# Designing a minibinder against a bacterial Zn-ribbon domain-containing OB-fold protein

The site on this bacterial Zn-ribbon domain-containing OB-fold protein mixes aliphatic and aromatic side chains with charged residues and exposed backbone, spread over helices, strands and loops. A binder has to cover the nonpolar surface while leaving the polar groups with a partner, either one of its own residues or water.

Target sequence: MITNMNIREILKQKLGCKDEDFDRPMPVPAPWSMPFWDAARKRKLVLKKCTCCGHIDHPPYLYCTSCSEEECEWIEASGKATLYAYAVNVYGVPFAFMEDLPYVLALVDLPEGPRMISNIVGCDPKDLKNGMELKVVFDDVSPEITLPKWKPVSK

Starting design, a helical minibinder of 89 residues: GPRKFTLWEYATLYNLLGQLANPEKYTIQELKNDVALAQAIAGPEHRRMMAALRELRRLLDDPDGPRFAERFRAATARFERALDEAARQ

Folding the sequences together gives this model.
Amino acid sequence: MITNMNIREILKQKLGCKDEDFDRPMPVPAPWSMPFWDAARKRKLVLKKCTCCGHIDHPPYLYCTSCSEEECEWIEASGKATLYAYAVNVYGVPFAFMEDLPYVLALVDLPEGPRMISNIVGCDPKDLKNGMELKVVFDDVSPEITLPKWKPVSK
Amino acid sequence: GPRKFTLWEYATLYNLLGQLANPEKYTIQELKNDVALAQAIAGPEHRRMMAALRELRRLLDDPDGPRFAERFRAATARFERALDEAARQ
């Protein structure tokens, strides 16, 4: 039964991948997303806003998903969100895939519009409730990569 | 054709499948969360996968409905088949 295997073994069986395919747990920033990554290293969350229609995408795509134009500006997000959905011990980012438990994968809604897939940290998962307020925190997962993650606003 | 999932998206989807395949270990709200996360990753282009996930959500909205456990396992199996199909191309 699939649930009796660890996730790495499942992926080897289903995808034919090998142990070395897991040696690259870090995201590889695309050139058009570099302002997001640069800002994260400075503990700032920025979002890509289309200058033609005002639509805000996350993750940052090369072309606006609403109107297909490339021209954008980067705006600083409030760093606030609300919890839409979460699952405990579900690995959804490459670095966290590597056995740190308990692990919380989440969908969070930003007031700026986008829904972001990320992680919840800094709390007992039993205290989480959908709709709760969250604040961004930044995790230096390597010397080159900082990930935005989310924690409950003061319990 | 539908977009291909990254290794990390497959890892996440198979992890969520593992939870849905053991529904007795989780509350109804936890299972709803799993479905929402899976839907967000799969997206509208993966039509068979999304259909299975929508059925799982409908069942979770009425957990006292007739033959819930049987129907939940069947919809979970359809999600698994769609995910396995995507993994094979």

Every effect described here comes from comparing predicted interfaces, so both structures and outcomes are computed rather than measured.

At the start, binder helix 1 lies against the target's N-terminal helices and the loop around target V90. Helix 2 covers the strands that carry target Y86 and L107, and helix 4 reaches target K14. Changes always refer to the binder, and each variant is made from, and compared with, the best design so far.

## 1. L7F + L17M + Q19M

With L7F + L17M + Q19M, predicted binding is greatly reduced. In the starting helix 1, L7 rests against target D21 and F22, L17 grazes target I2, and Q19 hydrogen-bonds to the backbone of target V88. The variant has no reliable placement on the target. Methionine cannot replace the amide's hydrogen bond, and phenylalanine may fit poorly, but their effects cannot be separated.

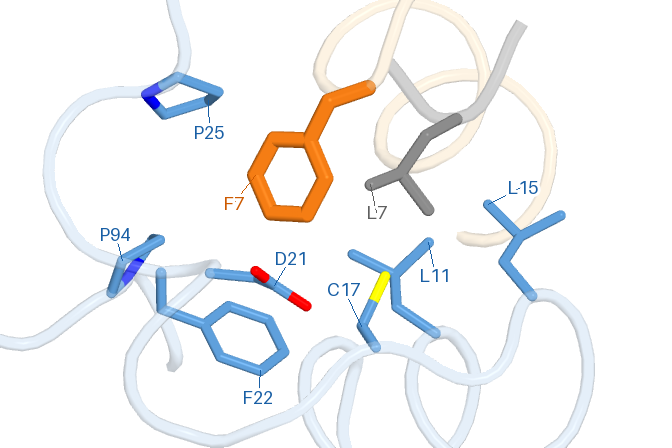
L7F near target L15, D21 and F22, with the old side chain gray, the new one orange and target residues blue. Each close-up shows one of several predicted models, with close polar atoms joined by dashes; the discussion ignores those that don't recur across predictions.

## 2. Q29G + N33D + L37K

Q29G + N33D + L37K, all in helix 2, sharply reduces predicted binding. Q29 only brushes target N130, but N33 hydrogen-bonds to that residue and to the backbone of target Y86, while L37 covers target Y86, A87 and L105 to L107. No dependable complex is predicted afterward. Plausibly, aspartate lacks a needed hydrogen-bond donor and lysine brings charge onto a nonpolar patch.

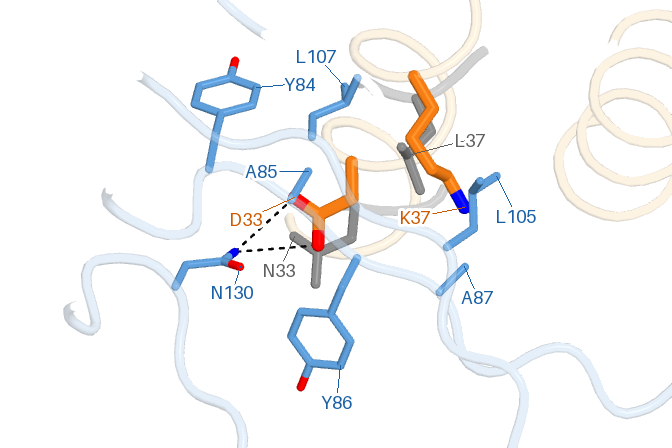
L37K and N33D beside target Y86, A87, L105, L107 and N130.

## 3. L7I + A11M + T12I

Predicted binding is reduced by L7I + A11M + T12I. In helix 1, isoleucine at position 7 keeps the contacts with target D21 and F22, and M11 reaches target I7, L11, F22 and G92, where alanine made little contact. Position 12 trades a hydrogen bond to the backbone of target Y91 for packing against target L105, and binder L16 leaves target V90. These losses may outweigh the added packing, though the contacts give no clear cause.

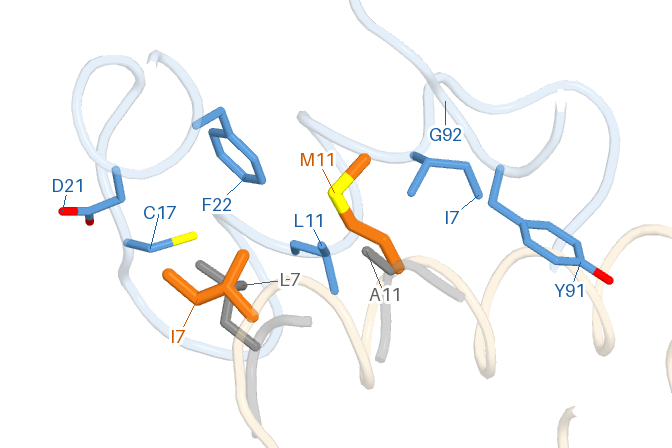
A11M and L7I among target I7, L11, D21, F22 and G92.

## 4. W8K + Y14F + E80G

W8K + Y14F + E80G leaves predicted binding much reduced. In helix 1, W8 lies against target P25 and P94, and Y14 against target I2, I10 and K14. E80, in helix 4, is peripheral. The variant cannot be placed with confidence. Aromatic rings pack well against proline, so losing tryptophan is a reasonable suspect, although the missing hydroxyl or a helix-loosening glycine could also matter.

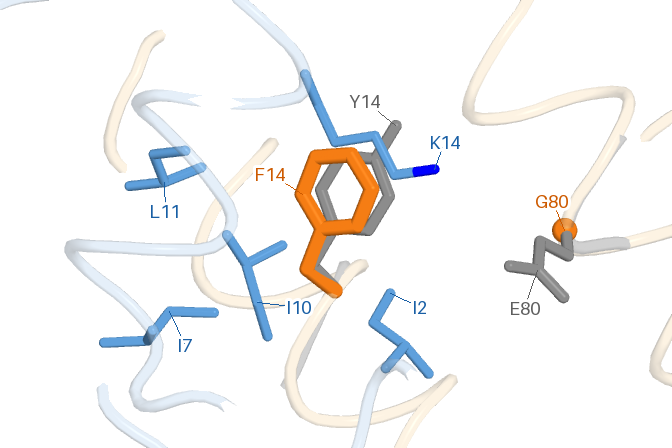
Y14F and E80G laid onto the earlier design's pose, near target I2, I10 and K14.

## 5. D84Y

D84Y alone greatly reduces predicted binding. The aspartate in helix 4 lies against target K14 and forms a salt bridge with it, whereas with tyrosine the binding arrangement becomes uncertain. The likely cost is the lost charge pairing, perhaps compounded by the bulk of the ring.

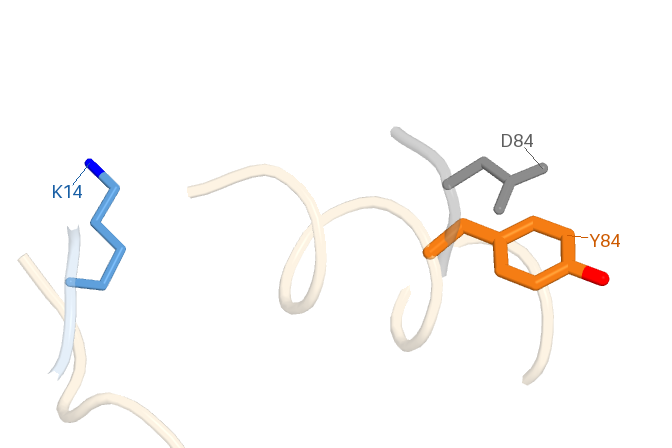
D84Y next to target K14.

## 6. Y14F + N15L + A40W

For Y14F + N15L + A40W, predicted binding is strongly reduced. Beforehand, Y14 meets target I2, I10 and K14, N15 sits against target I7 and V90, and A40 in helix 2 touches target L107. No trustworthy pose emerges for the variant. Tryptophan may be too large for the alanine's space, but polar groups also disappear from both helix 1 positions.

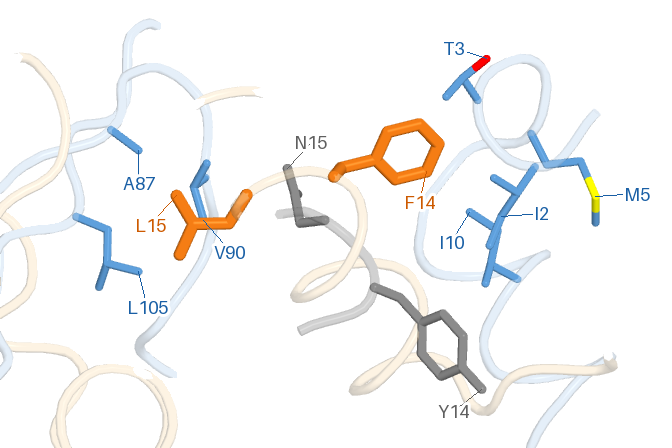
Y14F and N15L superimposed on the earlier design's pose, with target I2, I10 and V90.

## 7. Q19K

Q19K improves predicted binding. The lysine in helix 1 preserves the hydrogen bond to the backbone of target V88 and adds packing against target V90 and Y91. It probably suits this spot because its tip donates to a backbone carbonyl while its methylene chain lies along the loop.

Elsewhere, binder W8 gains target F95 and L105, and binder A11 gains target P94. Binder L16 and N33 lose their packing against target V90 and Y86, respectively. Q19K is carried forward in the best design so far.

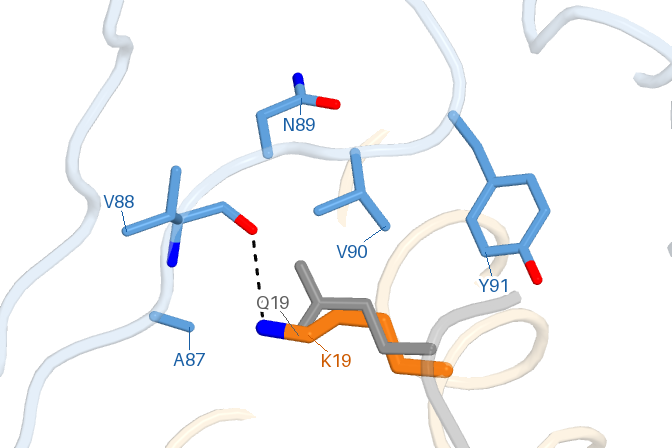
Q19K alongside target V88, V90 and Y91.

## 8. Q29R + N33Q + A40I

A large reduction in predicted binding follows Q29R + N33Q + A40I. In helix 2, Q29 is marginal, N33 hydrogen-bonds to target N130 and the target Y86 backbone, and A40 fits against target L107 and I117. The variant's position is unresolved. Each new side chain is larger, so crowding against the strands is plausible, and glutamine may hold its amide too far out for the same bonds.

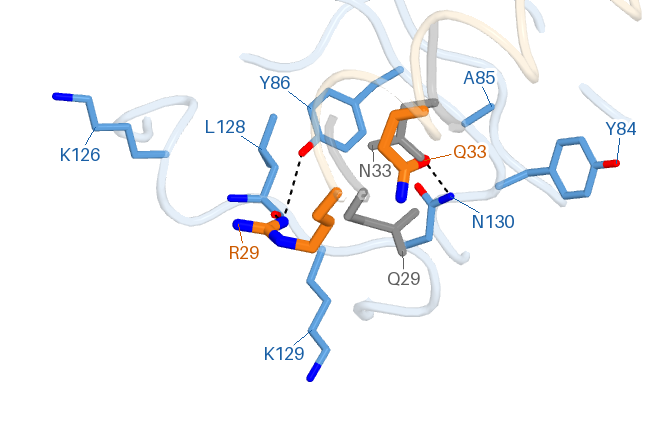
N33Q and Q29R near target A85, Y86 and N130.

## 9. L16Y + L37A + A87S

Predicted binding is heavily reduced with L16Y + L37A + A87S. Where L16 hardly reaches target A87, tyrosine packs against it and target N89, hydrogen-bonding to the latter. Binder position 87, in helix 4, moves from target K14 to L15, and binder Y14 loses target I2. Meanwhile, A37 only skims the target A87, L105 and L107 that leucine covered. Uncovering this patch probably costs more than the new hydrogen bond returns.

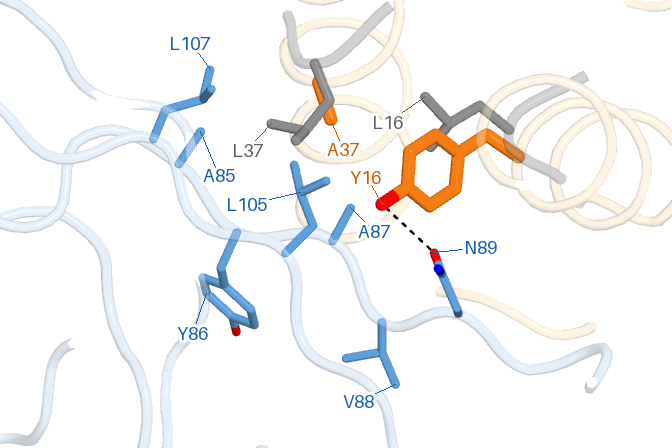
L37A and L16Y facing target A87, N89, L105 and L107.

## 10. L7E

On its own, L7E severely reduces predicted binding. Leucine contacts target D21, F22 and F95, while the glutamate variant finds no convincing pose. A carboxylate here would face an aspartate and aromatic rings, so charge repulsion and the cost of shedding water are likely explanations.

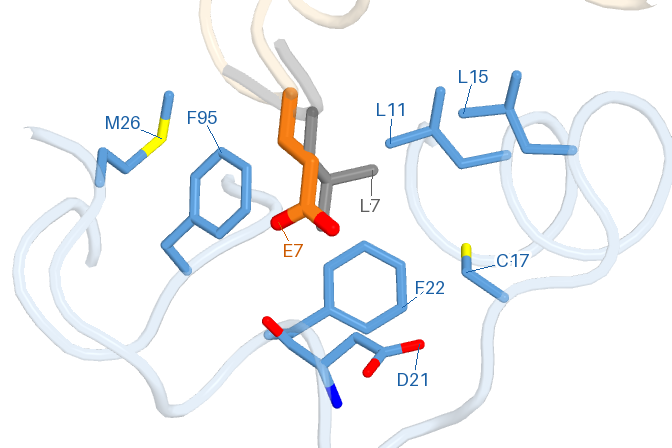
L7E laid onto the earlier design's pose, beside target D21, F22 and F95.

## 11. L7P + T12F + N15G

L7P + T12F + N15G gives greatly reduced predicted binding. In the best design so far, L7 meets target D21, F22 and F95, and T12 grazes target L105. N15 packs against target Y91 and hydrogen-bonds to target N89 and the backbone of target V90 and G92. The variant yields no reliable contacts to compare. Glycine removes the amide, and phenylalanine may crowd the interface, but no single change can be blamed.

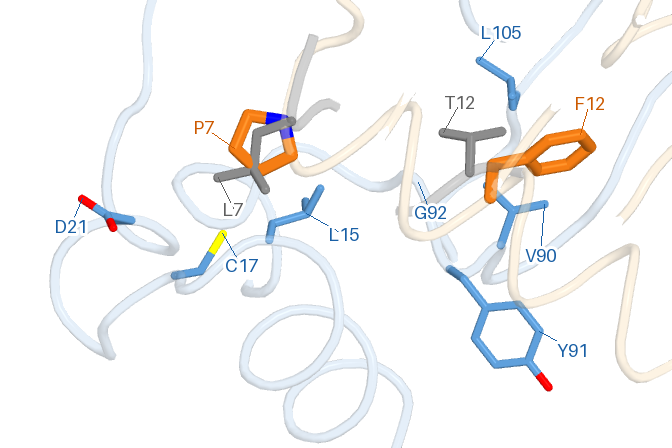
L7P and T12F with target L15, D21, V90, Y91 and L105.

## 12. G18E + L37F + D84Q

With G18E + L37F + D84Q, predicted binding is sharply reduced. Position 18 in helix 1 exchanges a backbone hydrogen bond to target Y91 for packing. F37 retains leucine's partners and adds target A85 and Y86, while Q84 loses the salt bridge to target K14.

Binder L7 and W8 gain target P94, but L7 leaves target D21, and binder Y14 and L17 leave target I2. The wider coverage of the strands apparently does not make up for these losses.

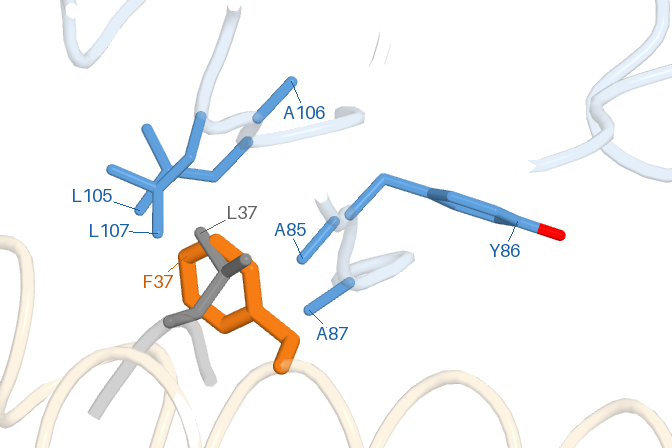
L37F over target A85, Y86, A87, L105, A106 and L107.

## 13. A11E + K19R + D34A

Predicted binding is improved by A11E + K19R + D34A. Whereas A11 touches target P94 and F95, glutamate lies along target R8, L11, Y91 and G92 and forms a salt bridge with R8. R19 keeps the hydrogen bond to the target V88 backbone, without lysine's packing. Position 34 in helix 2 gives up only a faint contact with target A87, and binder W8 gains target R24.

Filling the space between the target's helix and loop may drive the gain, although A11E is not tested alone. All three changes are kept.

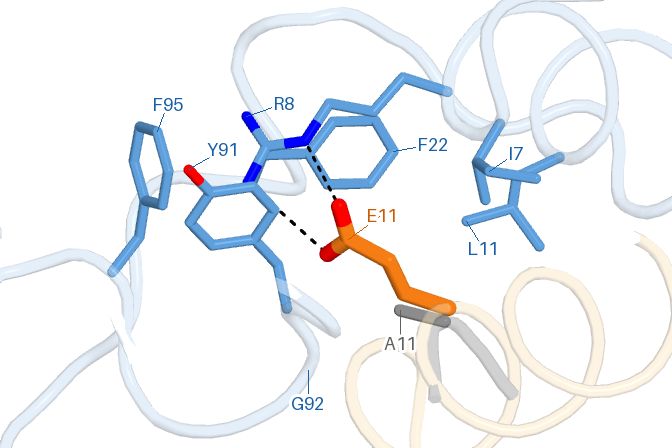
A11E among target R8, L11, Y91 and G92.

## 14. N15H + R19F + L37Q

N15H + R19F + L37Q reduces predicted binding by a wide margin. N15 had been packed against target I7 and V90, R19 bonded to the target V88 backbone, and L37 seated on the strand patch around target A87 and L105. The new complex is too uncertain to interpret. Phenylalanine's side chain cannot donate a hydrogen bond, and glutamine is a polar substitute for leucine, so both may contribute.

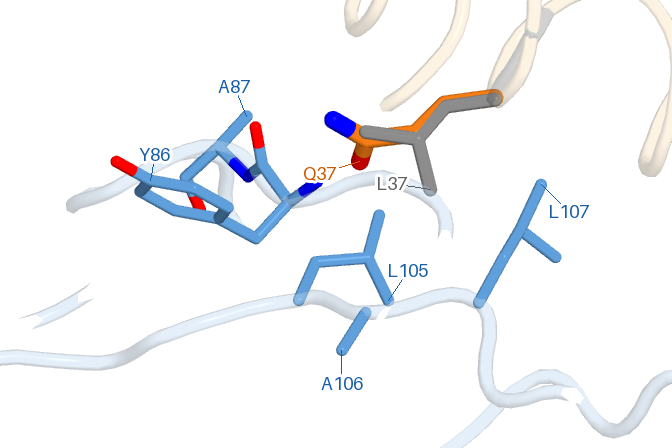
L37Q placed on the earlier design's pose, against target Y86, A87, L105 and L107.

## 15. N33S + A36S + I41Q

After N33S + A36S + I41Q in helix 2, predicted binding is reduced. S33 loses the hydrogen bonds to target N130 and the target Y86 backbone, and S36 has less contact than alanine with target Y84. Q41 meets target I117 more closely than isoleucine does, but binder Q29 loses target N130. Serine is probably too short at position 33, which fits the losses in variants carrying aspartate or glutamine there: both reach and donor chemistry seem to count.

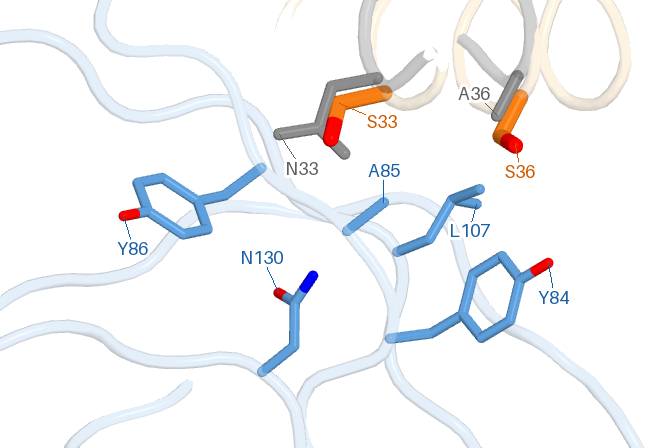
N33S and A36S near target Y84, A85, Y86 and N130.

## 16. L17R + A21L + D84V

Predicted binding is much reduced for L17R + A21L + D84V. Helix 1 positions 17 and 21 lose their hold on target I2 and M1, respectively, and V84 touches target I2 instead of pairing with target K14. The binder shifts, separating its Y10 from target L15 and its E11 from target L11. Losing these anchors near the target's N-terminus may be what lets it move.

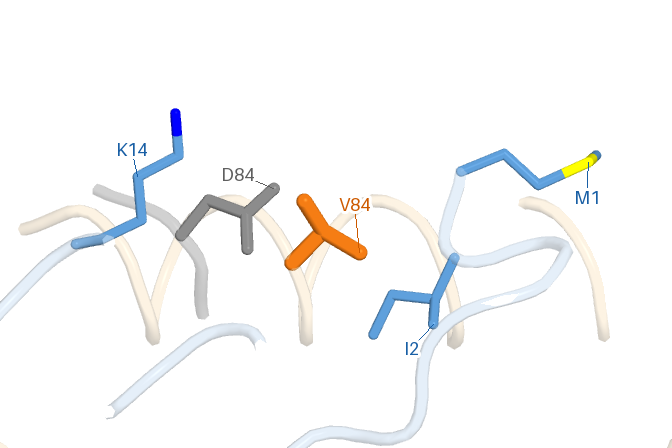
D84V with target M1, I2 and K14.

## 17. L7P + E11M + T12I

L7P + E11M + T12I brings improved predicted binding. P7 keeps target D21 and F22 and adds target L15 and C17. Proline is probably tolerated because it sits near the start of helix 1. M11 gives up the salt bridge to target R8 but retains glutamate's packing and adds target I7. I12 extends threonine's contact with target V90 to target Y91 and L105. Binder W8 gains target D23, P25 and Y91, although binder L17 and N22 lose target I2 and T3.

A more continuous nonpolar face may explain the gain, and all three changes are carried forward. Context evidently matters, since M11 and I12 also appear in variant 3, and P7 in variant 11, with different neighbors and reduced predicted binding.

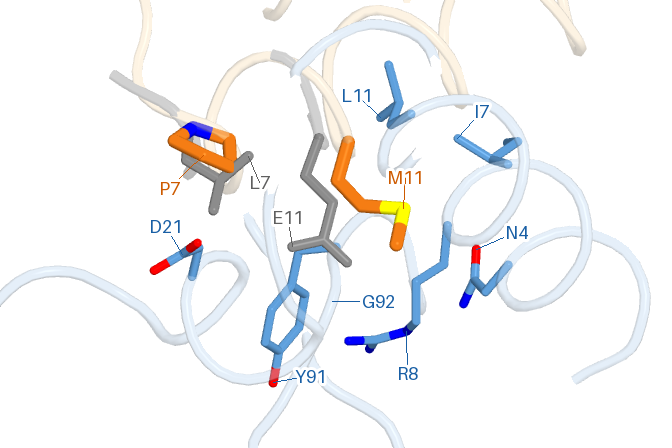
E11M and L7P beside target I7, R8, L11, D21 and Y91.

## 18. P7E + I12T + L16K

P7E + I12T + L16K greatly reduces predicted binding. The changes remove the proline lying against target L15, C17, D21 and F22, the isoleucine against target V90, Y91 and L105, and a leucine that only brushes target A87 and V90. No credible pose remains. Glutamate near target D21 is a likely contributor, given that L7E alone is damaging in variant 10.

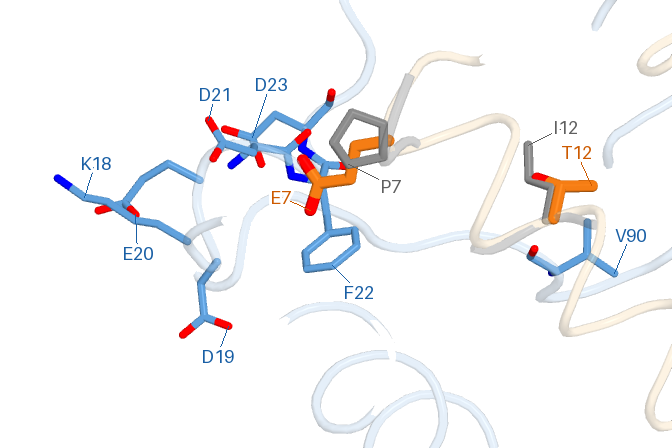
P7E and I12T laid onto the earlier design's pose, with target D21, F22 and V90.

## The final design and what the target wants

The best design overall is variant 17, whose predicted binding is greatly improved over the start and whose interface is modelled with confidence. It differs from the starting design by L7P + A11M + T12I + Q19R + D34A.

Final sequence: GPRKFTPWEYMILYNLLGRLANPEKYTIQELKNAVALAQAIAGPEHRRMMAALRELRRLLDDPDGPRFAERFRAATARFERALDEAARQ

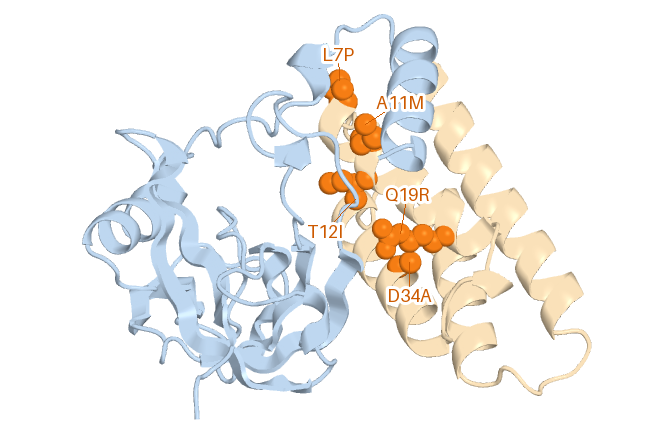
The whole final complex, with the target pale blue, the binder pale orange and side chains that differ from the start as orange spheres.

On binder helix 1, the predictions favor a nonpolar face, best achieved by P7, W8, M11 and I12 in combination. P7 fits beside target L15 and F22, W8 lies along target F22 to P25, M11 spans the gap between target L11 and Y91, and I12 meets target V90 and L105. Further along, they favor keeping the small amide of N15 and a long hydrogen-bond donor at position 19, lysine or arginine, directed at the target V88 backbone.

On helix 2, they favor asparagine at 33 for target Y86 and N130, leucine at 37 for the nonpolar strand patch, and alanine at 36 and 40, although these positions are only tested alongside other changes. On helix 4, they favor aspartate at 84, paired with target K14.

The clearest things to avoid, each supported by a single change, are glutamate at binder position 7 and tyrosine in place of binder D84. The combined changes also argue against polar or very small residues at 37 and bulk at 40. Extra contact does little for predicted binding in variants that give up the strand patch or the salt bridge to target K14.